Researcher: The target is a DUF7344 domain-containing protein from Halobacteria, possibly just one domain of it, and the binder is a nanobody.

Target sequence: MKELQKISLSLNDSFEALSNSRRRRVILLISRSKEPIPASDLAREIAANENQIDPNQVTGKQRSRVYIALIQSHLGLLDGLGVVEFDERAKLVAETDNTQPLANYIELLRRNCNVERGGT

Starting design: QVQLQESGGGLVQAGGSLRLSCAASGSTSGIDSWGWYRQAPGKQREFVAISGYSLTHYAGSVKGRFTISRDNAKNTVYLQMNSLEPEDTAVYYCNVLREDRQYWGQGTQVTVSA

The two are predicted to dock like this:
Amino acid sequence: MKELQKISLSLNDSFEALSNSRRRRVILLISRSKEPIPASDLAREIAANENQIDPNQVTGKQRSRVYIALIQSHLGLLDGLGVVEFDERAKLVAETDNTQPLANYIELLRRNCNVERGGT
Amino acid sequence: QVQLQESGGGLVQAGGSLRLSCAASGSTSGIDSWGWYRQAPGKQREFVAISGYSLTHYAGSVKGRFTISRDNAKNTVYLQMNSLEPEDTAVYYCNVLREDRQYWGQGTQVTVSA
């Protein structure tokens, strides 16, 4: 029997992590990267996705709104749940063992629950 | 502005060790993180290691063999590279994140021969 990678979060904690679109996007972005990502870069990517524009077209105001939400709420929550590691002084976000399994569930759910906006 | 100077690269046989150094000068107060990246010929630059305030993170390919450390009094970061393999051959770049800006060194060559 081979060792399996499992989500170590409770069901409730998993739902809490996944109940917000920005938190889901953070999980997806971190799962696709093998290196820590600055919170400002996460904010730019999320703002680009929300406004359906290229990241290099994101305005300072669009990025700042997302950045504030990430710093004040979402990254601390995801870190506290063990979904990502957040170094709040360095403003860096890194993956944990829970990041990829949750990203996989997001992709599965999007295929079966995508009724508000077209996801890819 | 931050200026970065790498040193310590060279030629080493497989299984050997090297220690890279990167000294920062200029406006070095407020550095958020120190990092090492590498680029092999014909490949994209890849992450190796990073040290923030509480976070230390390594690429999976180097975990257990490489150690990032720093000497704040000297504004210097190190990369101790043990159990080197030919696949570690690359130009190694120092990176600093300060006030949402990234600064890069010129790179130092590491070559690992069989």
């Amino acid at each position: 029997m081979k060792e399996l990678q499992k989500i170590s979060l409770s069901l409730n904690d998993s739902f809490e992590a996944l109940s917000n679109s920005r938190r889901r996007r953070v999980i997806l972005l971190i799962s696709r990267s093998k290196e820590p990502i600055p919170a400002s870069d996460l904010a730019r990517e999320i703002a680009a996705n929300e406004n359906q524009i290229d990241p290099n077209q994101v305005t300072g105001k669009q990025r700042s709104r997302v950045y504030i939400a990430l710093i004040q709420s979402h990254l601390g929550l995801l870190d506290g749940l063990g979904v990502v590691e957040f170094d709040e002084r360095a403003k860096l976000v890194a993956e944990t063992d829970n990041t990829q399994p949750l990203a996989n569930y997001i992709e599965l759910l999007r295929r079966n629950c995508n009724v508000e906006r077209g996801g890819t | 502005q931050v200026q970065l100077q790498e040193s310590g690269g060279g030629l080493v046989q497989a299984g050997g060790s090297l220690r890279l150094s990167c000294a920062a000068s200029g406006s070095t107060s407020g550095i958020d993180s120190w990092g090492w990246y590498r680029q092999a010929p014909g490949k994209q630059r890849e992450f190796v290691a990073i040290s923030g305030y509480s976070l230390t993170h390594y690429a999976g390919s180097v975990k257990g063999r490489f150690t990032i450390s720093r000497d704040n009094a000297k504004n210097t970061v190190y990369l101790q590279m043990n159990s080197l393999e030919p696949e570690d051959t690359a130009v190694y770049y120092c990176n600093v994140l300060r006030e949402d800006r990234q600064y890069w060194g010129q790179g130092t060559q590491v070559t690992v021969s069989a």

How does it sit?

Modeller: Structures and outcomes here are all computed, with nothing measured in a lab. Numbering is sequential along each chain, without an antibody scheme.

In the binder's CDR2, Tyr53, Ser54 and Leu55 make backbone hydrogen bonds to target Asp87, on a strand, while Ile50 rests on target Pro36 and Leu92. Framework residues Tyr37 and Phe47 meet the target's Glu35–Pro36 loop, with Tyr37 hydrogen bonding to Glu35. CDR1's Asp32 touches target Ala90, and CDR3's Leu97 touches target Pro38.

Researcher: The first round is His57Val, in CDR2, where the histidine lies against target Pro36 and Ala94. What happens?

Modeller: It ranks about the same, so the starting design remains the template, our best so far. Valine keeps Pro36 but loses Ala94. Binder Phe47 gains target Lys34, while binder Ile50 loses target Leu92. The ring seems dispensable.

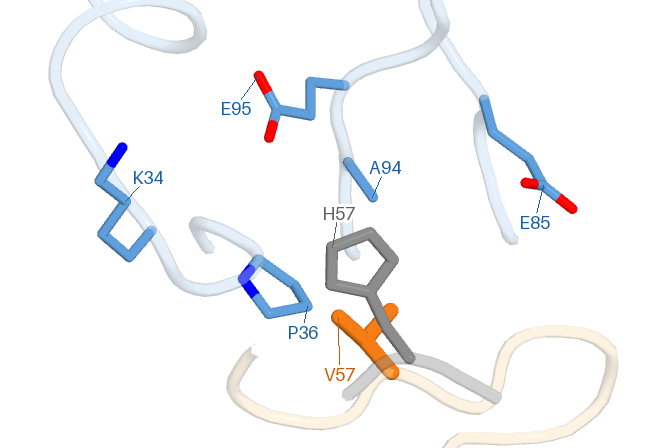
His57Val near target Lys34, Pro36 and Ala94, with the old side chain gray, the new one orange and target residues blue. Here and below, any dashes link polar atoms that lie close in one sampled model; the description keeps to bonds found in a majority of the models.

Researcher: Binder Leu55 packs against target Glu85, Asp87 and Ala94. What does Leu55Asp do?

Modeller: It is predicted to destabilize the complex severely, leaving no reliable pose. A carboxylate between two acidic target residues would probably be repelled, and the leucine's nonpolar packing would go.

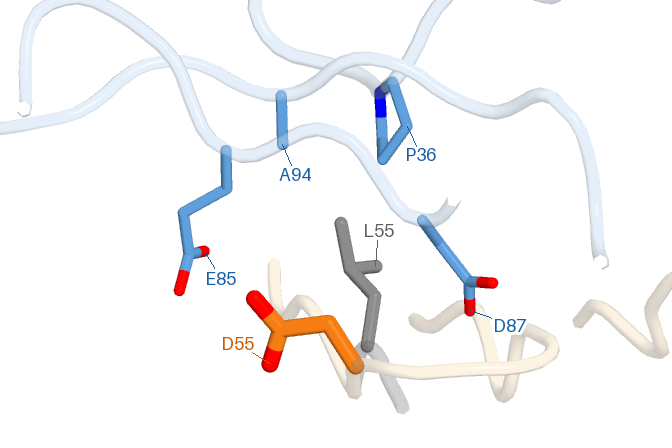
Leu55Asp laid onto the template's pose, beside target Glu85, Asp87 and Ala94.

Researcher: And Leu55Tyr, against those same target residues?

Modeller: That ranks far worse too, with no trustworthy placement. Tyrosine is uncharged, so I suspect its large, rigid ring doesn't fit.

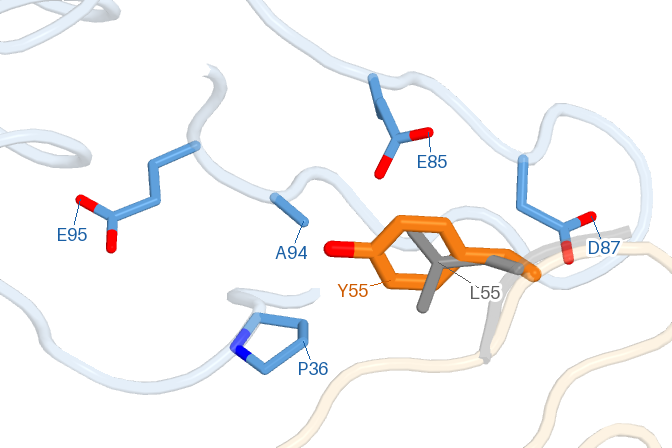
Leu55Tyr laid onto the template's pose, near target Glu85, Asp87 and Ala94.

Researcher: What about Leu55Ile at that spot?

Modeller: The ranking is essentially unchanged, and leucine stays. Isoleucine retains the Glu85 and Asp87 contacts, backbone bond included, and trades Ala94 for target Leu92. Binder Ser54 adds a hydrogen bond to Asp87. The site appears to suit an aliphatic side chain of about this size.

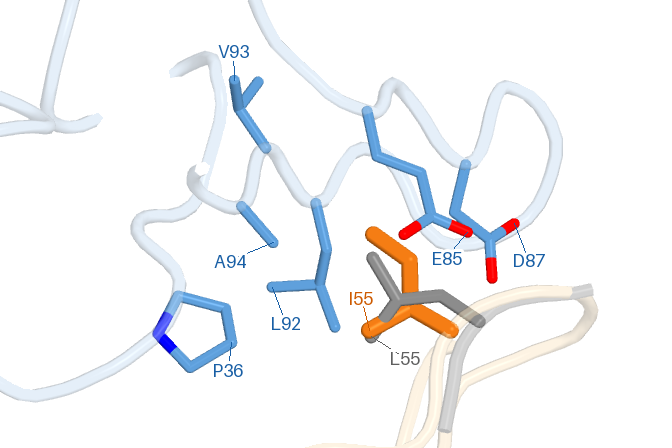
Leu55Ile among target Glu85, Asp87, Leu92 and Ala94.

Researcher: In CDR3, Asp100 only grazes Ser40, on a target helix. How does Asp100Asn fare?

Modeller: It is expected to help, and becomes the template. Asparagine still just brushes Ser40. Elsewhere, binder Leu55 gains target Leu92 and binder Leu97 loses target Pro38. Those contacts don't clearly explain the gain; shedding a negative charge while staying polar may suit this rather acidic binding surface.

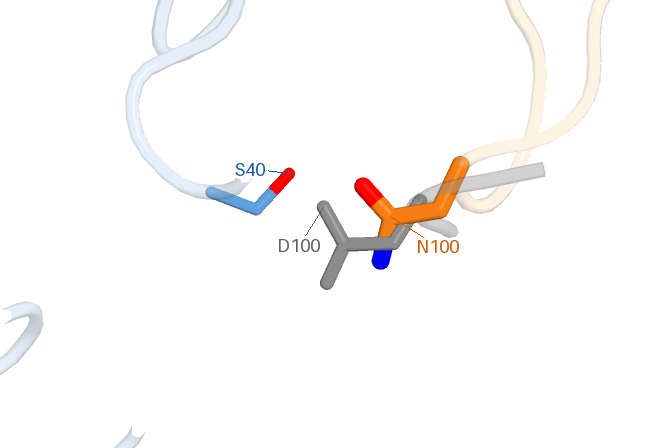
Asp100Asn beside target Ser40.

Researcher: CDR2's Tyr53 leans on the target loop at Arg89 and Ala90. What comes of Tyr53Asn?

Modeller: It is predicted to destabilize the complex, so tyrosine stays. Asparagine preserves the backbone bond to target Asp87 and the Arg89 contact, but Ala90 is lost, and binder Leu55 slips off target Leu92. The aromatic ring probably covers the loop better than a small amide.

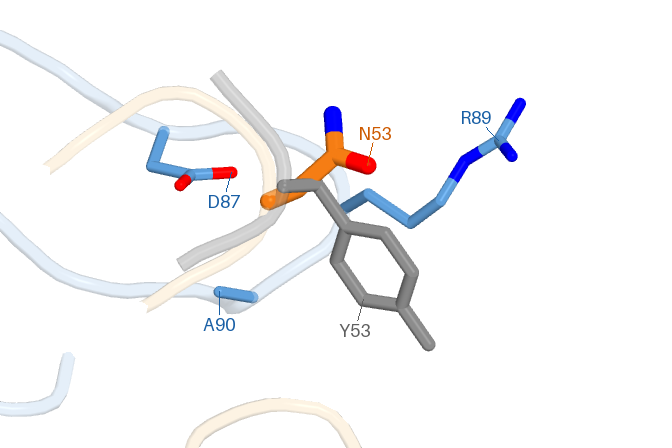
Tyr53Asn with target Asp87, Arg89 and Ala90.

Researcher: Asp32, in CDR1, also rests on target Ala90. What about Asp32Gln?

Modeller: That is expected to enhance affinity greatly, and joins Asn100 in the template. Glutamine keeps the packing and adds a hydrogen bond to Ala90's backbone. It is longer than aspartate, and its amide can donate a hydrogen bond, plausibly to a backbone carbonyl. Binder Leu97 regains target Pro38 and Asn100 settles against target Ser40, though binder Leu55 and His57 lose target Leu92 and Ala94, respectively.

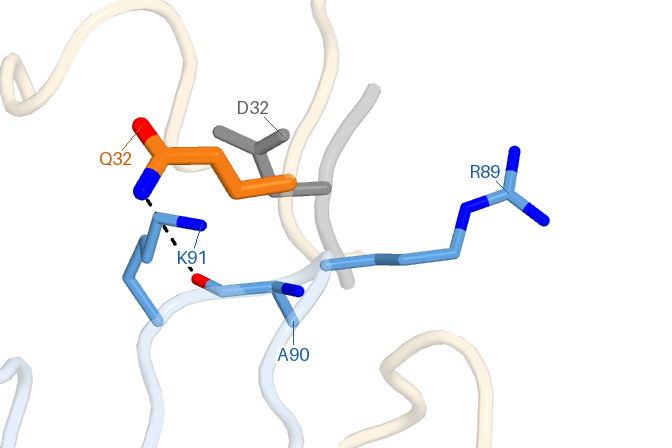
Asp32Gln beside target Arg89, Ala90 and Lys91.

Researcher: With binder Asn100 now against target Ser40, how does Asn100Val compare?

Modeller: It ranks worse and is dropped. Valine touches Ser40 too, so the contacts offer no explanation. Since asparagine outranks both aspartate and valine, a neutral polar group may be the better partner here.

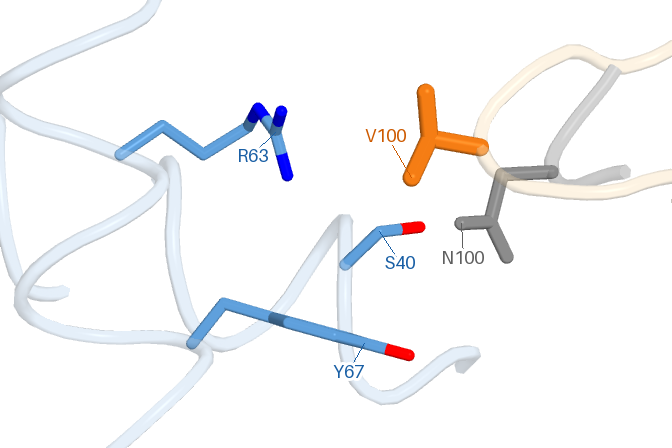
Asn100Val near target Ser40, Arg63 and Tyr67.

Researcher: Binder Gln32 touches target Ala90 and bonds to its backbone. What does Gln32Glu do?

Modeller: It is expected to hurt badly. Glutamate still touches Ala90, but the hydrogen bond disappears. It has glutamine's length, so reach alone seems insufficient: a carboxylate has no hydrogen to donate, and it brings back negative charge.

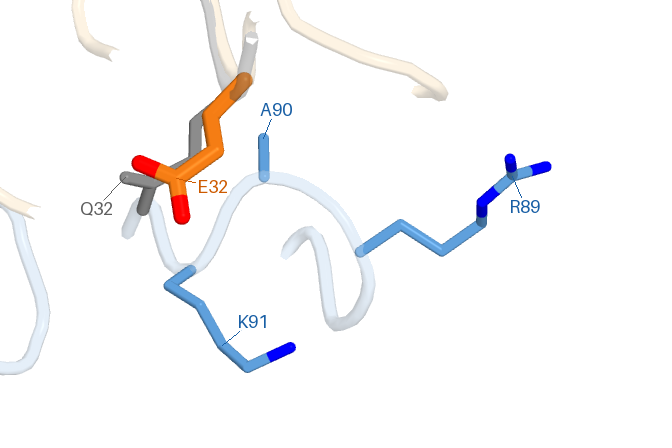
Gln32Glu beside target Arg89, Ala90 and Lys91.

Researcher: Next door, binder Ser33 makes only glancing contact with target Leu92. And Ser33Arg?

Modeller: The design ranks far worse. Arginine does pack against Leu92, and binder His57 recovers target Ala94. But binder Gln32 loses both its bond and its packing with Ala90, and binder Leu97 leaves target Pro38. The bulky side chain likely pushes more valuable contacts apart.

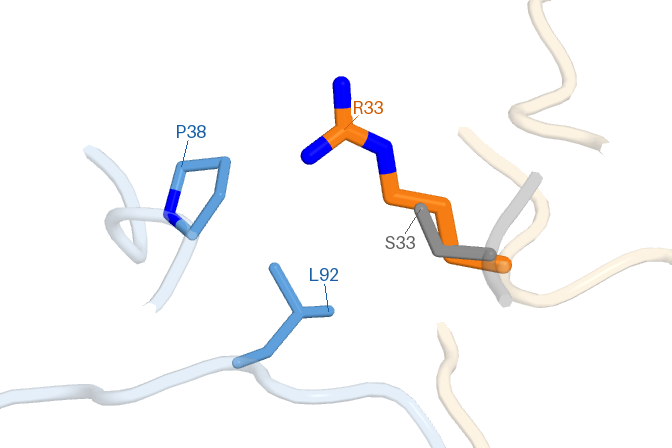
Ser33Arg with target Pro38 and Leu92.

Researcher: This round applies His57Val to the template carrying Gln32 and Asn100, where the histidine touches only target Pro36. What is the outcome?

Modeller: Here it is predicted to stabilize the complex, and is carried forward. Valine stays on Pro36, and binder Leu55 regains target Leu92. Histidine has already lost Ala94 in this template, so the smaller nonpolar residue may sacrifice little while letting Leu55 settle. A substitution that is neutral in one background can matter in another.

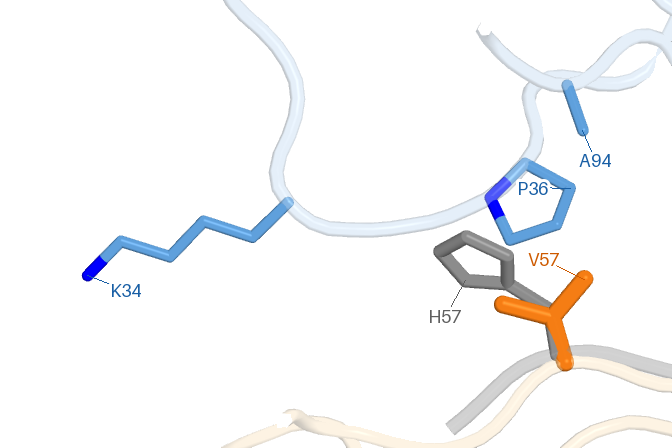
His57Val near target Lys34, Pro36 and Ala94.

Researcher: With Val57 in place, Gln32 still bonds to target Ala90's backbone. What about the reversion Gln32Asp?

Modeller: It is expected to reduce affinity sharply. Aspartate keeps the Ala90 packing without the hydrogen bond, and the other contacts hold, which supports that bond's importance.

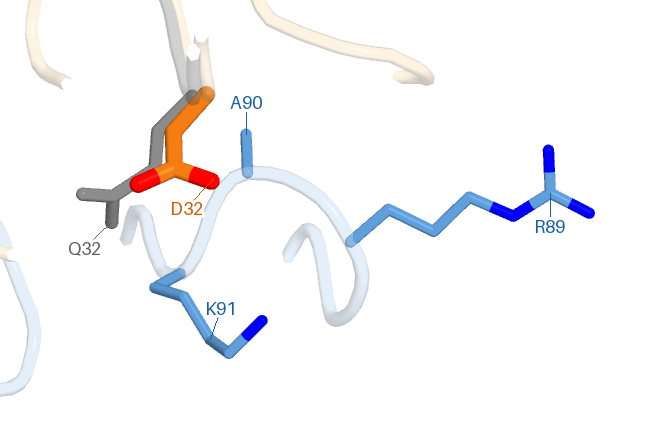
Gln32Asp beside target Arg89, Ala90 and Lys91.

Researcher: And Gln32Glu on this template, from the same Ala90 contacts?

Modeller: Again it ranks far worse, so glutamine stays. The packing survives and the bond doesn't. Binder Leu55 also picks up target Pro36, while binder Ile50 loses target Leu92. Either acid seems a poor stand-in for the amide.

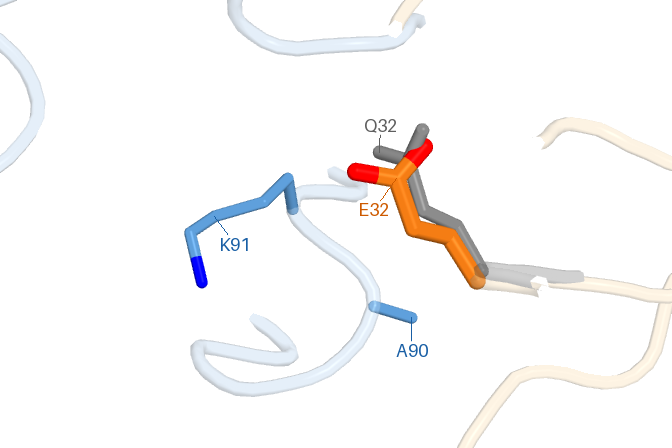
Gln32Glu next to target Ala90 and Lys91.

Researcher: CDR2's Ser54 makes a backbone hydrogen bond to target Asp87. Does Ser54Thr matter?

Modeller: It makes no appreciable difference to the ranking, and serine is kept. Threonine preserves that bond and adds another to Asp87. Perhaps the new bond merely replaces one to water.

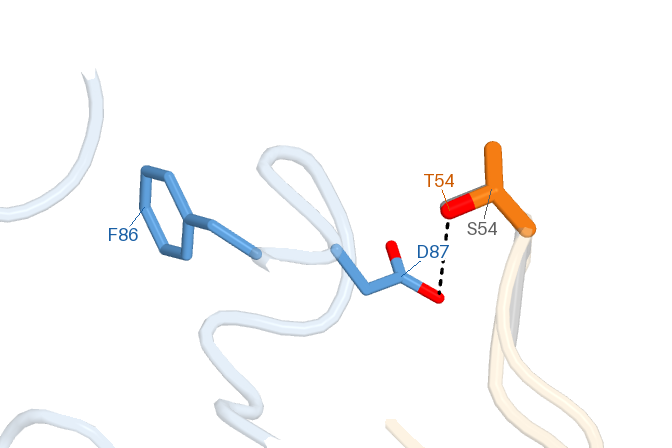
Ser54Thr beside target Phe86 and Asp87.

Researcher: Binder Leu55 now touches target Leu92 as well as Glu85, Asp87 and Ala94. How does Leu55Tyr do here?

Modeller: It is predicted to destabilize the complex heavily, once more without a dependable pose. The accumulated substitutions apparently make no room for the ring.

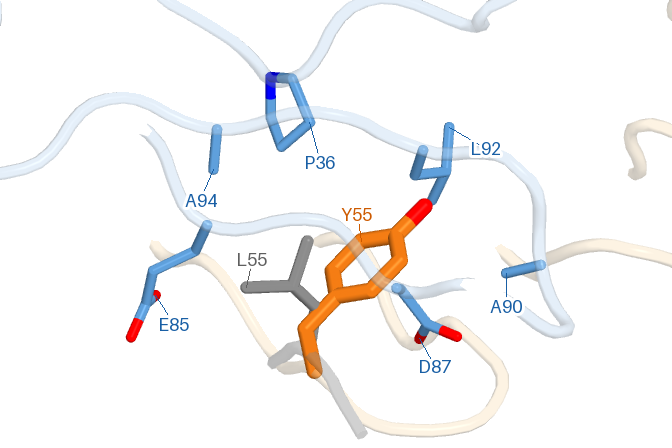
Leu55Tyr laid onto the template's pose, among target Glu85, Asp87, Leu92 and Ala94.

Researcher: Gly52, in CDR2, lightly contacts target Asp87, Ala90 and Leu92. What happens with Gly52Leu?

Modeller: It ranks far worse, and its placement is too uncertain to read contacts from. Leucine probably crowds a tight approach to the target, or disturbs a loop shape that depends on glycine.

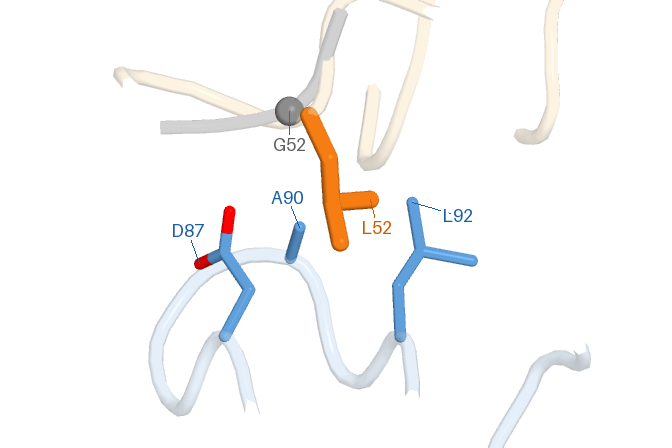
Gly52Leu laid onto the template's pose, near target Asp87, Ala90 and Leu92.

Researcher: Which design comes out best overall?

Modeller: The one carrying Asp32Gln, His57Val and Asp100Asn. It ranks far better than the start, and its interface is predicted with confidence.

Final design: QVQLQESGGGLVQAGGSLRLSCAASGSTSGIQSWGWYRQAPGKQREFVAISGYSLTVYAGSVKGRFTISRDNAKNTVYLQMNSLEPEDTAVYYCNVLRENRQYWGQGTQVTVSA

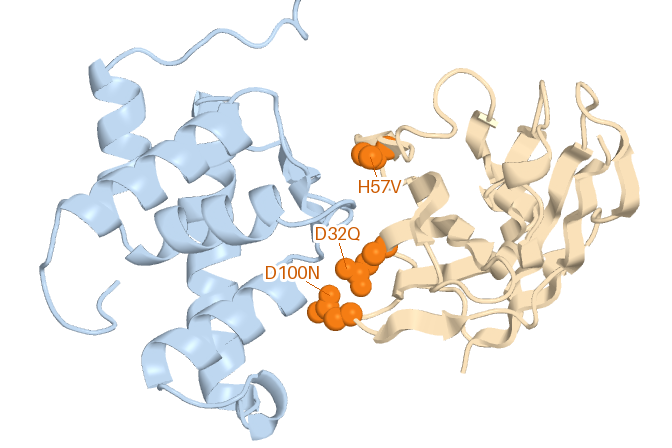
The whole final complex, with the target pale blue, the binder pale orange and side chains that differ from the start as orange spheres.

Researcher: So what does this target want from a binder?

Modeller: The predictions favor CDR2 held against target Asp87 by backbone bonds from binder positions 53 to 55, with tyrosine at 53 covering target Arg89 and Ala90, serine or threonine at 54, and leucine or isoleucine at 55. They favor glutamine at binder position 32, bonding to Ala90's backbone, a compact valine at 57 on target Pro36, and a neutral, polar asparagine at 100 beside target Ser40. Binder Tyr37, Phe47, Ile50 and Leu97 cover target Glu35, Pro36 and Pro38, though no substitution tests them.

In the binder, the predictions argue against acids at 32, 55 and 100, valine at 100, a small amide at 53, tyrosine at 55, and bulky side chains in place of Ser33 or Gly52.